User: The target is a histidine-containing phosphotransfer protein from rosids: MALPSLKAQLNNSVQSMFDEGMLDSQFAQIQALQDESNPNFIAEVITSFCTDAERIITELSKNMTQQNVNFSNLESCVHQLKGSSSSIGAQRLKLACADLQQAFDDQNKAGCLQALNIITREYFLLRGKFETLIQLEKRILAIEAKQQQQSSYHAAGSI
The starting design is a 65-residue minibinder: PLSPEEEEGRERFKQIAMSEARKIVLALVTGRVSDKRRKRLEARLAELFEYLKNNFGVTPEEALA

Computed backbone of the complex, before any changes:
Amino acid sequence: MALPSLKAQLNNSVQSMFDEGMLDSQFAQIQALQDESNPNFIAEVITSFCTDAERIITELSKNMTQQNVNFSNLESCVHQLKGSSSSIGAQRLKLACADLQQAFDDQNKAGCLQALNIITREYFLLRGKFETLIQLEKRILAIEAKQQQQSSYHAAGSI
Amino acid sequence: PLSPEEEEGRERFKQIAMSEARKIVLALVTGRVSDKRRKRLEARLAELFEYLKNNFGVTPEEALA
Repeated sequence: MALPSLKAQLNNSVQSMFDEGMLDSQFAQIQALQDESNPNFIAEVITSFCTDAERIITELSKNMTQQNVNFSNLESCVHQLKGSSSSIGAQRLKLACADLQQAFDDQNKAGCLQALNIITREYFLLRGKFETLIQLEKRILAIEAKQQQQSSYHAAGSI
Repeated sequence: PLSPEEEEGRERFKQIAMSEARKIVLALVTGRVSDKRRKRLEARLAELFEYLKNNFGVTPEEALA
């Protein structure tokens, strides 16, 4: 795969996420913070987000399967996930968190389970897109590193 | 106002941005950058400070403390 084609795929993947409303302007702010001085910055942010999100969703699922639901723990988990989602710009996931909060406020357990299913689905769709983005970035960086290495070798070997 | 739990969910983003700003400041104070790279790093640092201010109310002084 040629380098310009990979960069186009990366840009199209990210643009698709914006077009679908999966990401909002908070993610664009984070993208603007990355440059050549730390080309792994976005990957670091995404990895930290996904690690935290999966821990929280696991805790939500465990809470919701208990016979005596711990509503304080449920509220804490939802707030944490909403804060994390808002910070990375995960608009659809943030809205799904708000739906769980509403079902919780209504004391509607069936509604809470339905909202948790939506949160889980939205998260794994988002994670899949993020994994593609990170993989494309890794391939681009690897090709750029090889091109830099070959340029150094040619300069040494040719002259 | 955000709950303590919602702030906890945001905290990692604050720490990542502060760490990045500190790395840039270190690079600038070593004096080992070209004029072009210095301008880019200063622009990136300004973006990081704006991000920290707008999202977390953090001043440059607090970020570098």
How does it sit?

Reply: All structures and outcomes here come from computation, not experiment. The binder's first helix sets Phe13 among the target's Ile30, Val45, Phe49, Ser84, Ser87 and Ile88. Its second helix runs past target Gln26, Gln29 and Leu33 to an acidic loop carrying Asp35 and Glu36.

User: In the binder's second helix, Asn55 hydrogen-bonds to target Gln26 and Gln29. Does asparagine 55 to threonine favour binding or disfavour it?

Reply: It strongly disfavours predicted binding. No reliable pose emerges, so the new contacts are unknown. The shorter, branched threonine may be unable to reach those glutamines.

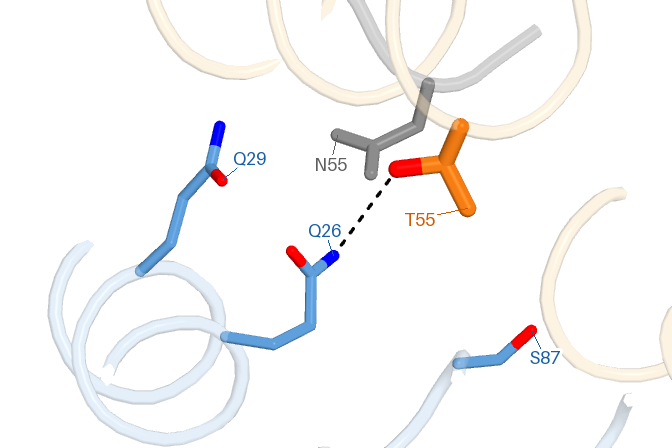
Asparagine 55 to threonine, old side chain gray and new orange, with target Gln26, Gln29 and Ser87 in blue. These views use one predicted model apiece and draw its polar contacts as dashes; a bond that most other predictions lack is treated as absent in the text.

User: Binder Ile16 touches target Phe41 and Val45, and binder Tyr51 touches Gln29 and Leu33. Is binding diminished with isoleucine 16 to leucine and tyrosine 51 to phenylalanine?

Reply: Yes, predicted binding is diminished. Phe51 adds target Ile30, but Leu16 loses Phe41, and binder Phe13 loses part of its pocket. First-helix packing may be disturbed, though neither mutation is isolated.

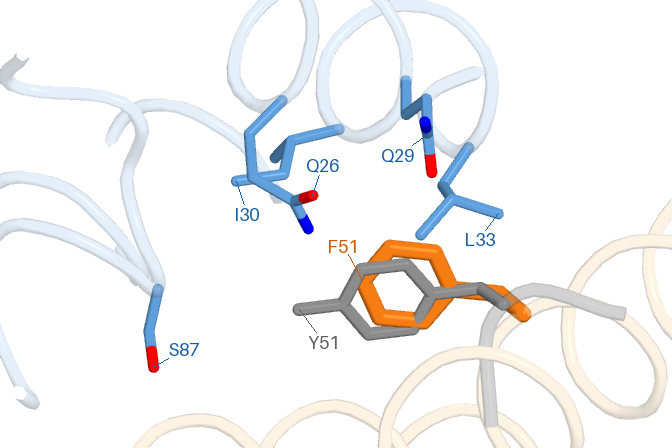
Tyrosine 51 to phenylalanine, with target Gln29, Ile30 and Leu33.

User: Second-helix Arg37 and Arg40 form salt bridges with target Glu36. Does arginine 37 to lysine with arginine 40 to glutamate reduce the binder's hold?

Reply: Yes, the modelled hold is greatly reduced. Lys37 only grazes the target loop, and Glu40 puts a negative charge beside Glu36, probably replacing attraction with repulsion.

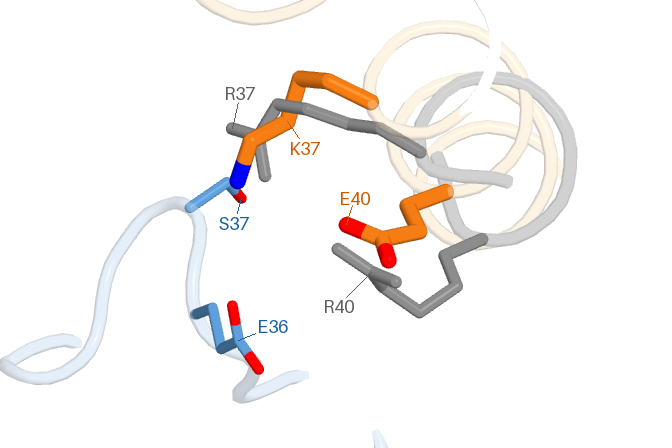
Arginine 37 to lysine and arginine 40 to glutamate, with target Glu36 and Ser37.

User: Second-helix Glu50 and Lys53 make no lasting target contact. Does glutamate 50 to arginine with lysine 53 to tyrosine favour binding?

Reply: It favours predicted binding, and this becomes the best design so far. Neither new residue engages the target steadily. Binder Glu8 now meets target Gln80, but the contacts don't clearly explain the gain.

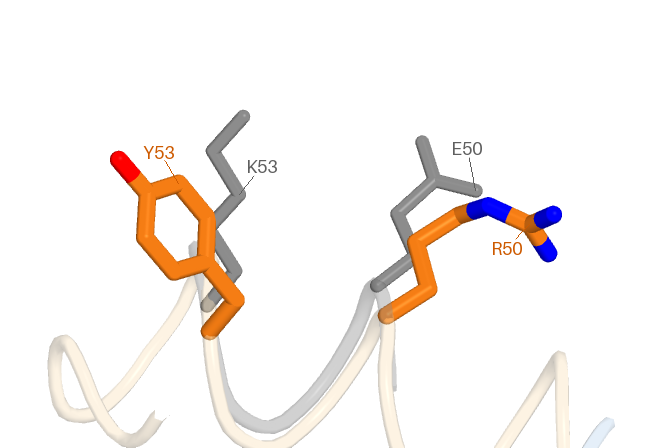
Glutamate 50 to arginine and lysine 53 to tyrosine, with no target residue near enough to draw.

User: Binder Arg12 touches target Ser48 and pairs with Asp52, while binder Arg44 pairs with Asp35 and hydrogen-bonds to Ser37 and the Leu33 backbone. Is binding diminished with arginine 12 to tyrosine and arginine 44 to methionine?

Reply: Yes, computed binding is diminished. The binder sits differently, with Tyr12 against target Thr58 and Lys62, and Met44 against Arg121. The lost polar contacts may have helped specify the site.

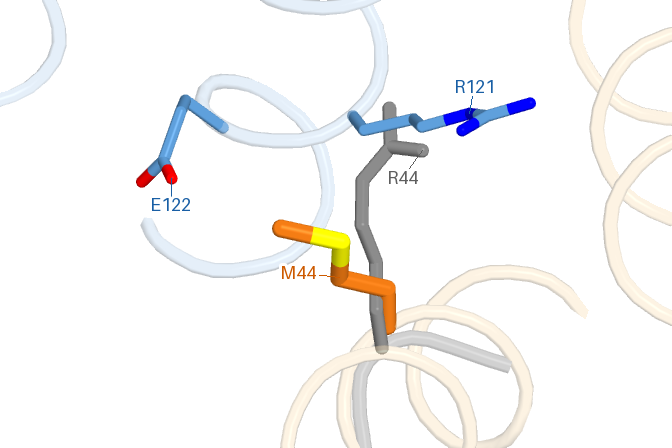
Arginine 44 to methionine, with the old binder laid onto the new pose, near target Arg121 and Glu122.

User: Second-helix Glu47 just brushes target Leu33. Does glutamate 47 to alanine loosen the hold?

Reply: No, the predicted hold is about the same, and the mutation is not kept. Alanine also brushes Leu33, suggesting that this side chain contributes little.

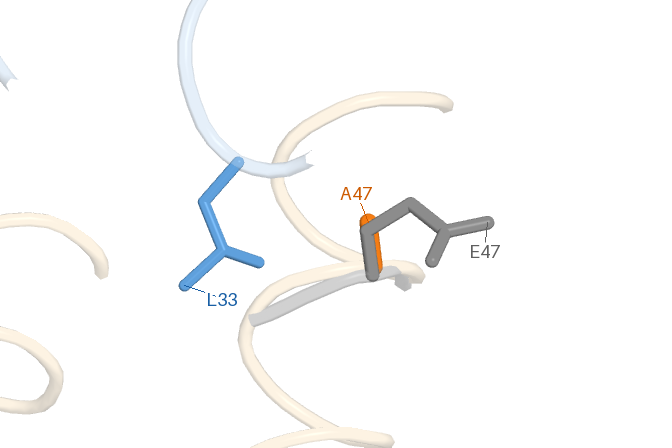
Glutamate 47 to alanine, with target Leu33.

User: Binder Arg40 and Arg44 pair with target Glu36 and Asp35. Does arginine 40 to histidine with arginine 44 to glycine favour binding or disfavour it?

Reply: It heavily disfavours modelled binding. In a different pose, His40 rests on target Leu125, which Gly44 scarcely reaches. Losing the salt bridges probably releases the acidic loop, and glycine may destabilize the helix.

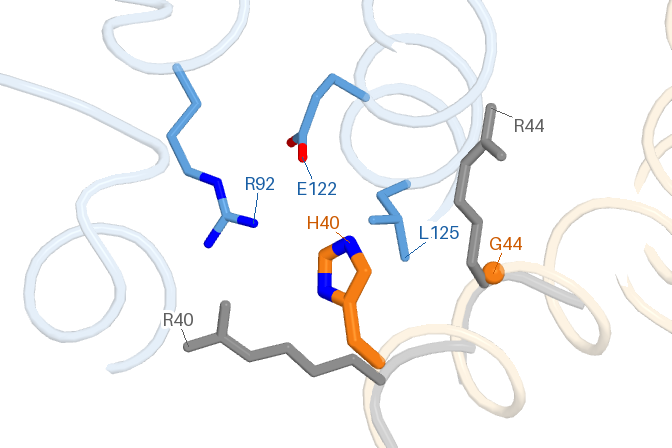
Arginine 40 to histidine and arginine 44 to glycine, with the old binder laid onto the new pose, near target Arg92, Glu122 and Leu125.

User: Binder Leu48 and Tyr51 both lie against target Leu33. Is binding diminished in the variant with leucine 48 to phenylalanine and tyrosine 51 to tryptophan?

Reply: Yes, predicted binding falls sharply. Both keep Leu33, while Phe48 adds target Phe41 and Trp51 adds Ile30. However, the binder shifts and its Phe13 loses Ile30, so the larger rings together may crowd the interface.

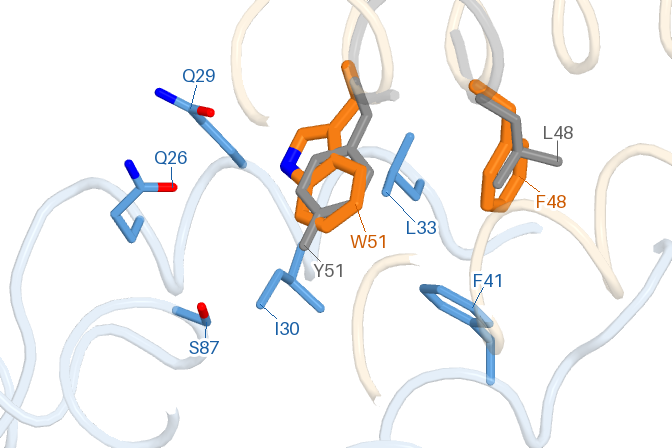
Leucine 48 to phenylalanine and tyrosine 51 to tryptophan, with target Ile30, Leu33 and Phe41.

User: Binder Glu8 touches target Gln80, and binder Arg44 grips the loop at Asp35. Does glutamate 8 to threonine with arginine 44 to phenylalanine reduce the hold?

Reply: Yes, the computed hold is much weaker. Thr8 loses steady contact, and Phe44 lies against target Leu33 and Asn38. The pose shifts and first-helix contacts thin out, plausibly because a ring cannot replace arginine's salt bridge and hydrogen bonds.

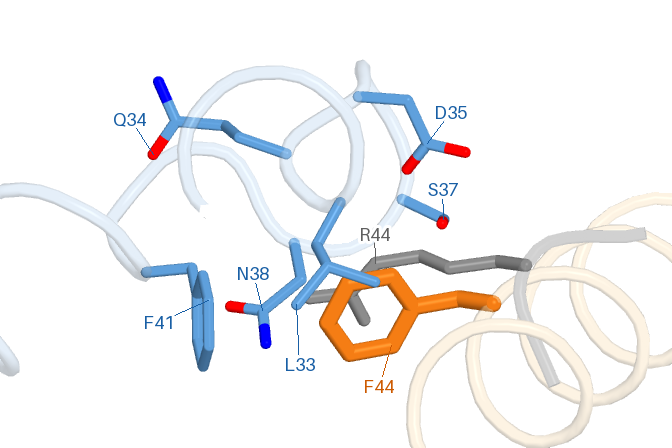
Arginine 44 to phenylalanine, with target Leu33, Asp35, Ser37 and Asn38.

User: First-helix Arg12 contacts target Ser48 and Asp52. Does arginine 12 to proline favour binding or disfavour it?

Reply: It favours predicted binding and is carried forward. Proline gives up the salt bridge and hardly reaches either residue, so contacts don't explain this. It usually strains helices, but here its constrained backbone might suit the bound shape.

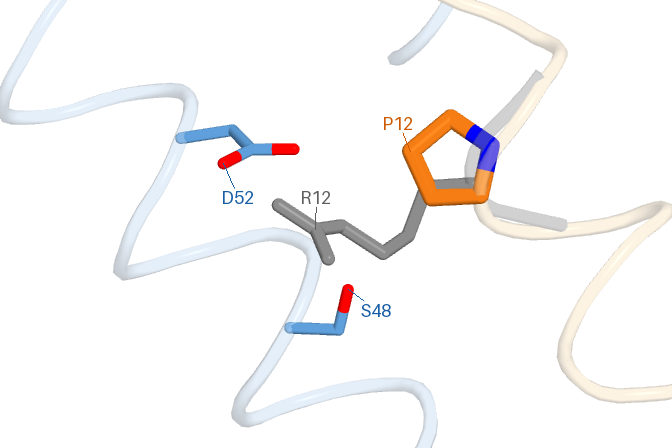
Arginine 12 to proline, with target Ser48 and Asp52.

User: Ser3, in a binder loop, hydrogen-bonds to target His79, and binder Phe13 fills its pocket. Is binding diminished with serine 3 to alanine and phenylalanine 13 to tyrosine?

Reply: Yes, modelled binding is diminished. Ala3 touches His79 without the hydrogen bond. Tyr13 hydrogen-bonds to target Ser84 but loses Ile30 and Phe49. Its hydroxyl may suit this largely nonpolar pocket poorly, though either mutation could be responsible.

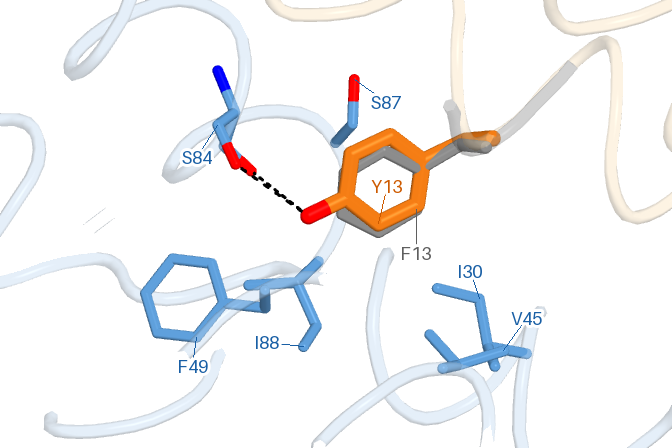
Phenylalanine 13 to tyrosine, with target Ile30, Val45, Phe49 and Ser84.

User: With binder Phe13 in that pocket and Tyr51 on target Leu33, does phenylalanine 13 to valine plus tyrosine 51 to phenylalanine weaken the hold?

Reply: No, the expected hold is about the same, and neither is kept. Val13 retains only target Ser87, while Phe51 reaches Gln29, Ile30 and Leu33. The added packing may offset the loss.

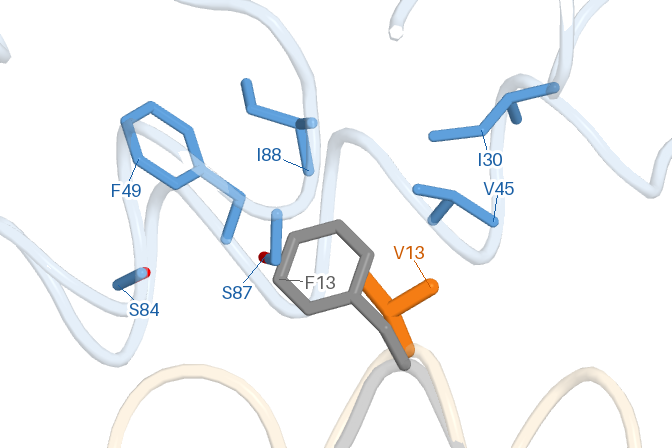
Phenylalanine 13 to valine, with target Ile30, Val45, Phe49 and Ser87.

User: First-helix Glu5 rests against target Ser76 and His79. Does glutamate 5 to glutamine favour binding or disfavour it?

Reply: Neither, the prediction suggests, so Glu5 stays. Glutamine keeps the same contacts, implying that the negative charge is dispensable.

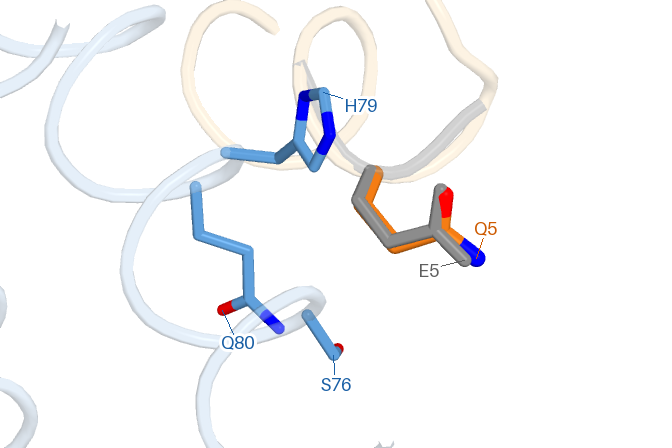
Glutamate 5 to glutamine, with target Ser76, His79 and Gln80.

User: At that same contact, is binding diminished with glutamate 5 to lysine?

Reply: No, predicted binding is essentially unchanged, and Glu5 again stays. Lysine also meets target Ser76 and His79, although binder Glu8 loses Gln80. The position seems to tolerate either charge.

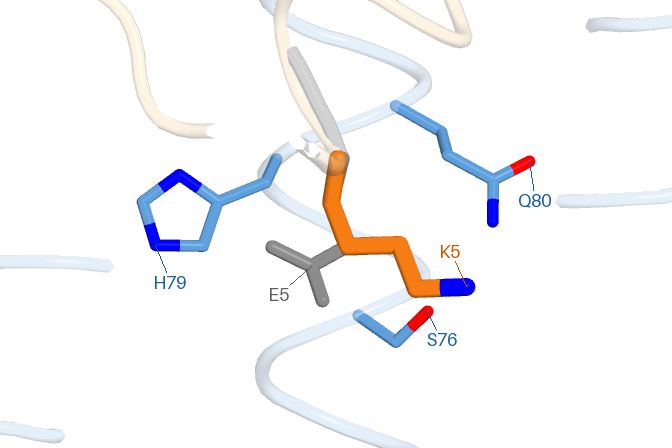
Glutamate 5 to lysine, with target Ser76, His79 and Gln80.

User: Binder Arg40 forms a salt bridge with target Glu36. Does arginine 40 to serine reduce the hold?

Reply: No, the modelled hold is about the same, and Arg40 remains. Serine hydrogen-bonds to Glu36, so a neutral polar partner apparently suffices.

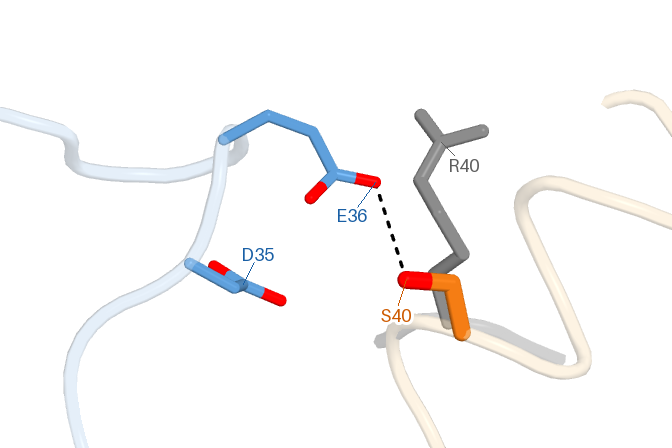
Arginine 40 to serine, with target Asp35 and Glu36.

User: Binder Glu8 touches target Gln80. Binder Glu20 hydrogen-bonds to target Asn38, touches Phe41 and lies near Glu44. Does glutamate 8 to lysine with glutamate 20 to arginine favour binding?

Reply: It favours predicted binding, and both are kept. Lys8 still touches Gln80. Arg20 retains Asn38 and Phe41, adding hydrogen bonds to the target backbone at Pro39 and Asn40 and a salt bridge with Glu44. Turning repulsion into attraction is a likely reason, though neither mutation is tested alone.

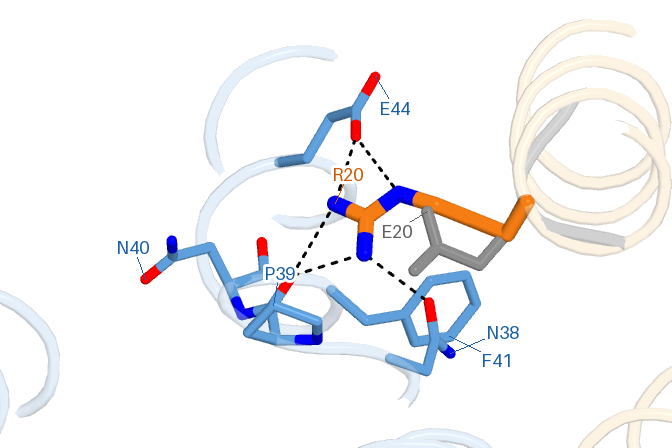
Glutamate 20 to arginine, with target Asn38, Pro39, Asn40, Phe41 and Glu44.

User: Which design is best overall?

Reply: The one carrying Lys8, Pro12, Arg20, Arg50 and Tyr53, with a confidently modelled interface and far better predicted binding than the start: PLSPEEEKGREPFKQIAMSRARKIVLALVTGRVSDKRRKRLEARLAELFRYLYNNFGVTPEEALA

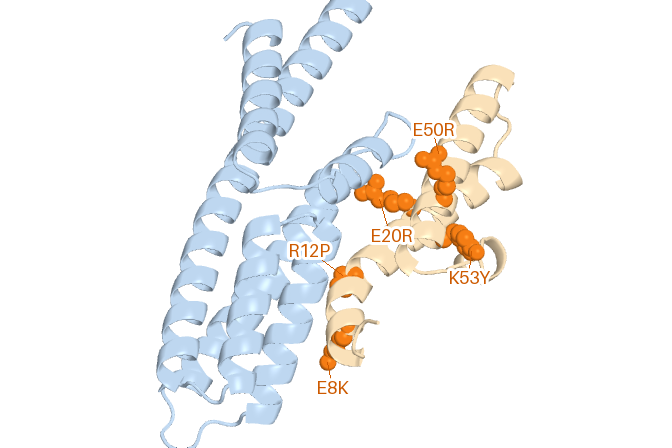
The final complex, target pale blue and binder pale orange, with side chains that differ from the start as orange spheres.

User: What does this target want from a binder?

Reply: The predictions favour a nonpolar centre edged with polar contacts. Binder Phe13 and Ile16 cover the patch around target Val45, while binder Leu48 and Tyr51 cover Leu33. Around them, the favoured design has arginines at 20 and 44 facing target Glu44 and Asp35, asparagine at 55 for Gln26 and Gln29, and proline at 12. Binder positions 5 and 47 look tolerant, and 40 accepts serine.

The predictions argue against threonine at binder position 55. Judging from paired mutations, they also discourage acidic side chains facing target Glu36 or Glu44, replacing binder Arg44, tyrosine at 13, and enlarging 48 and 51 together.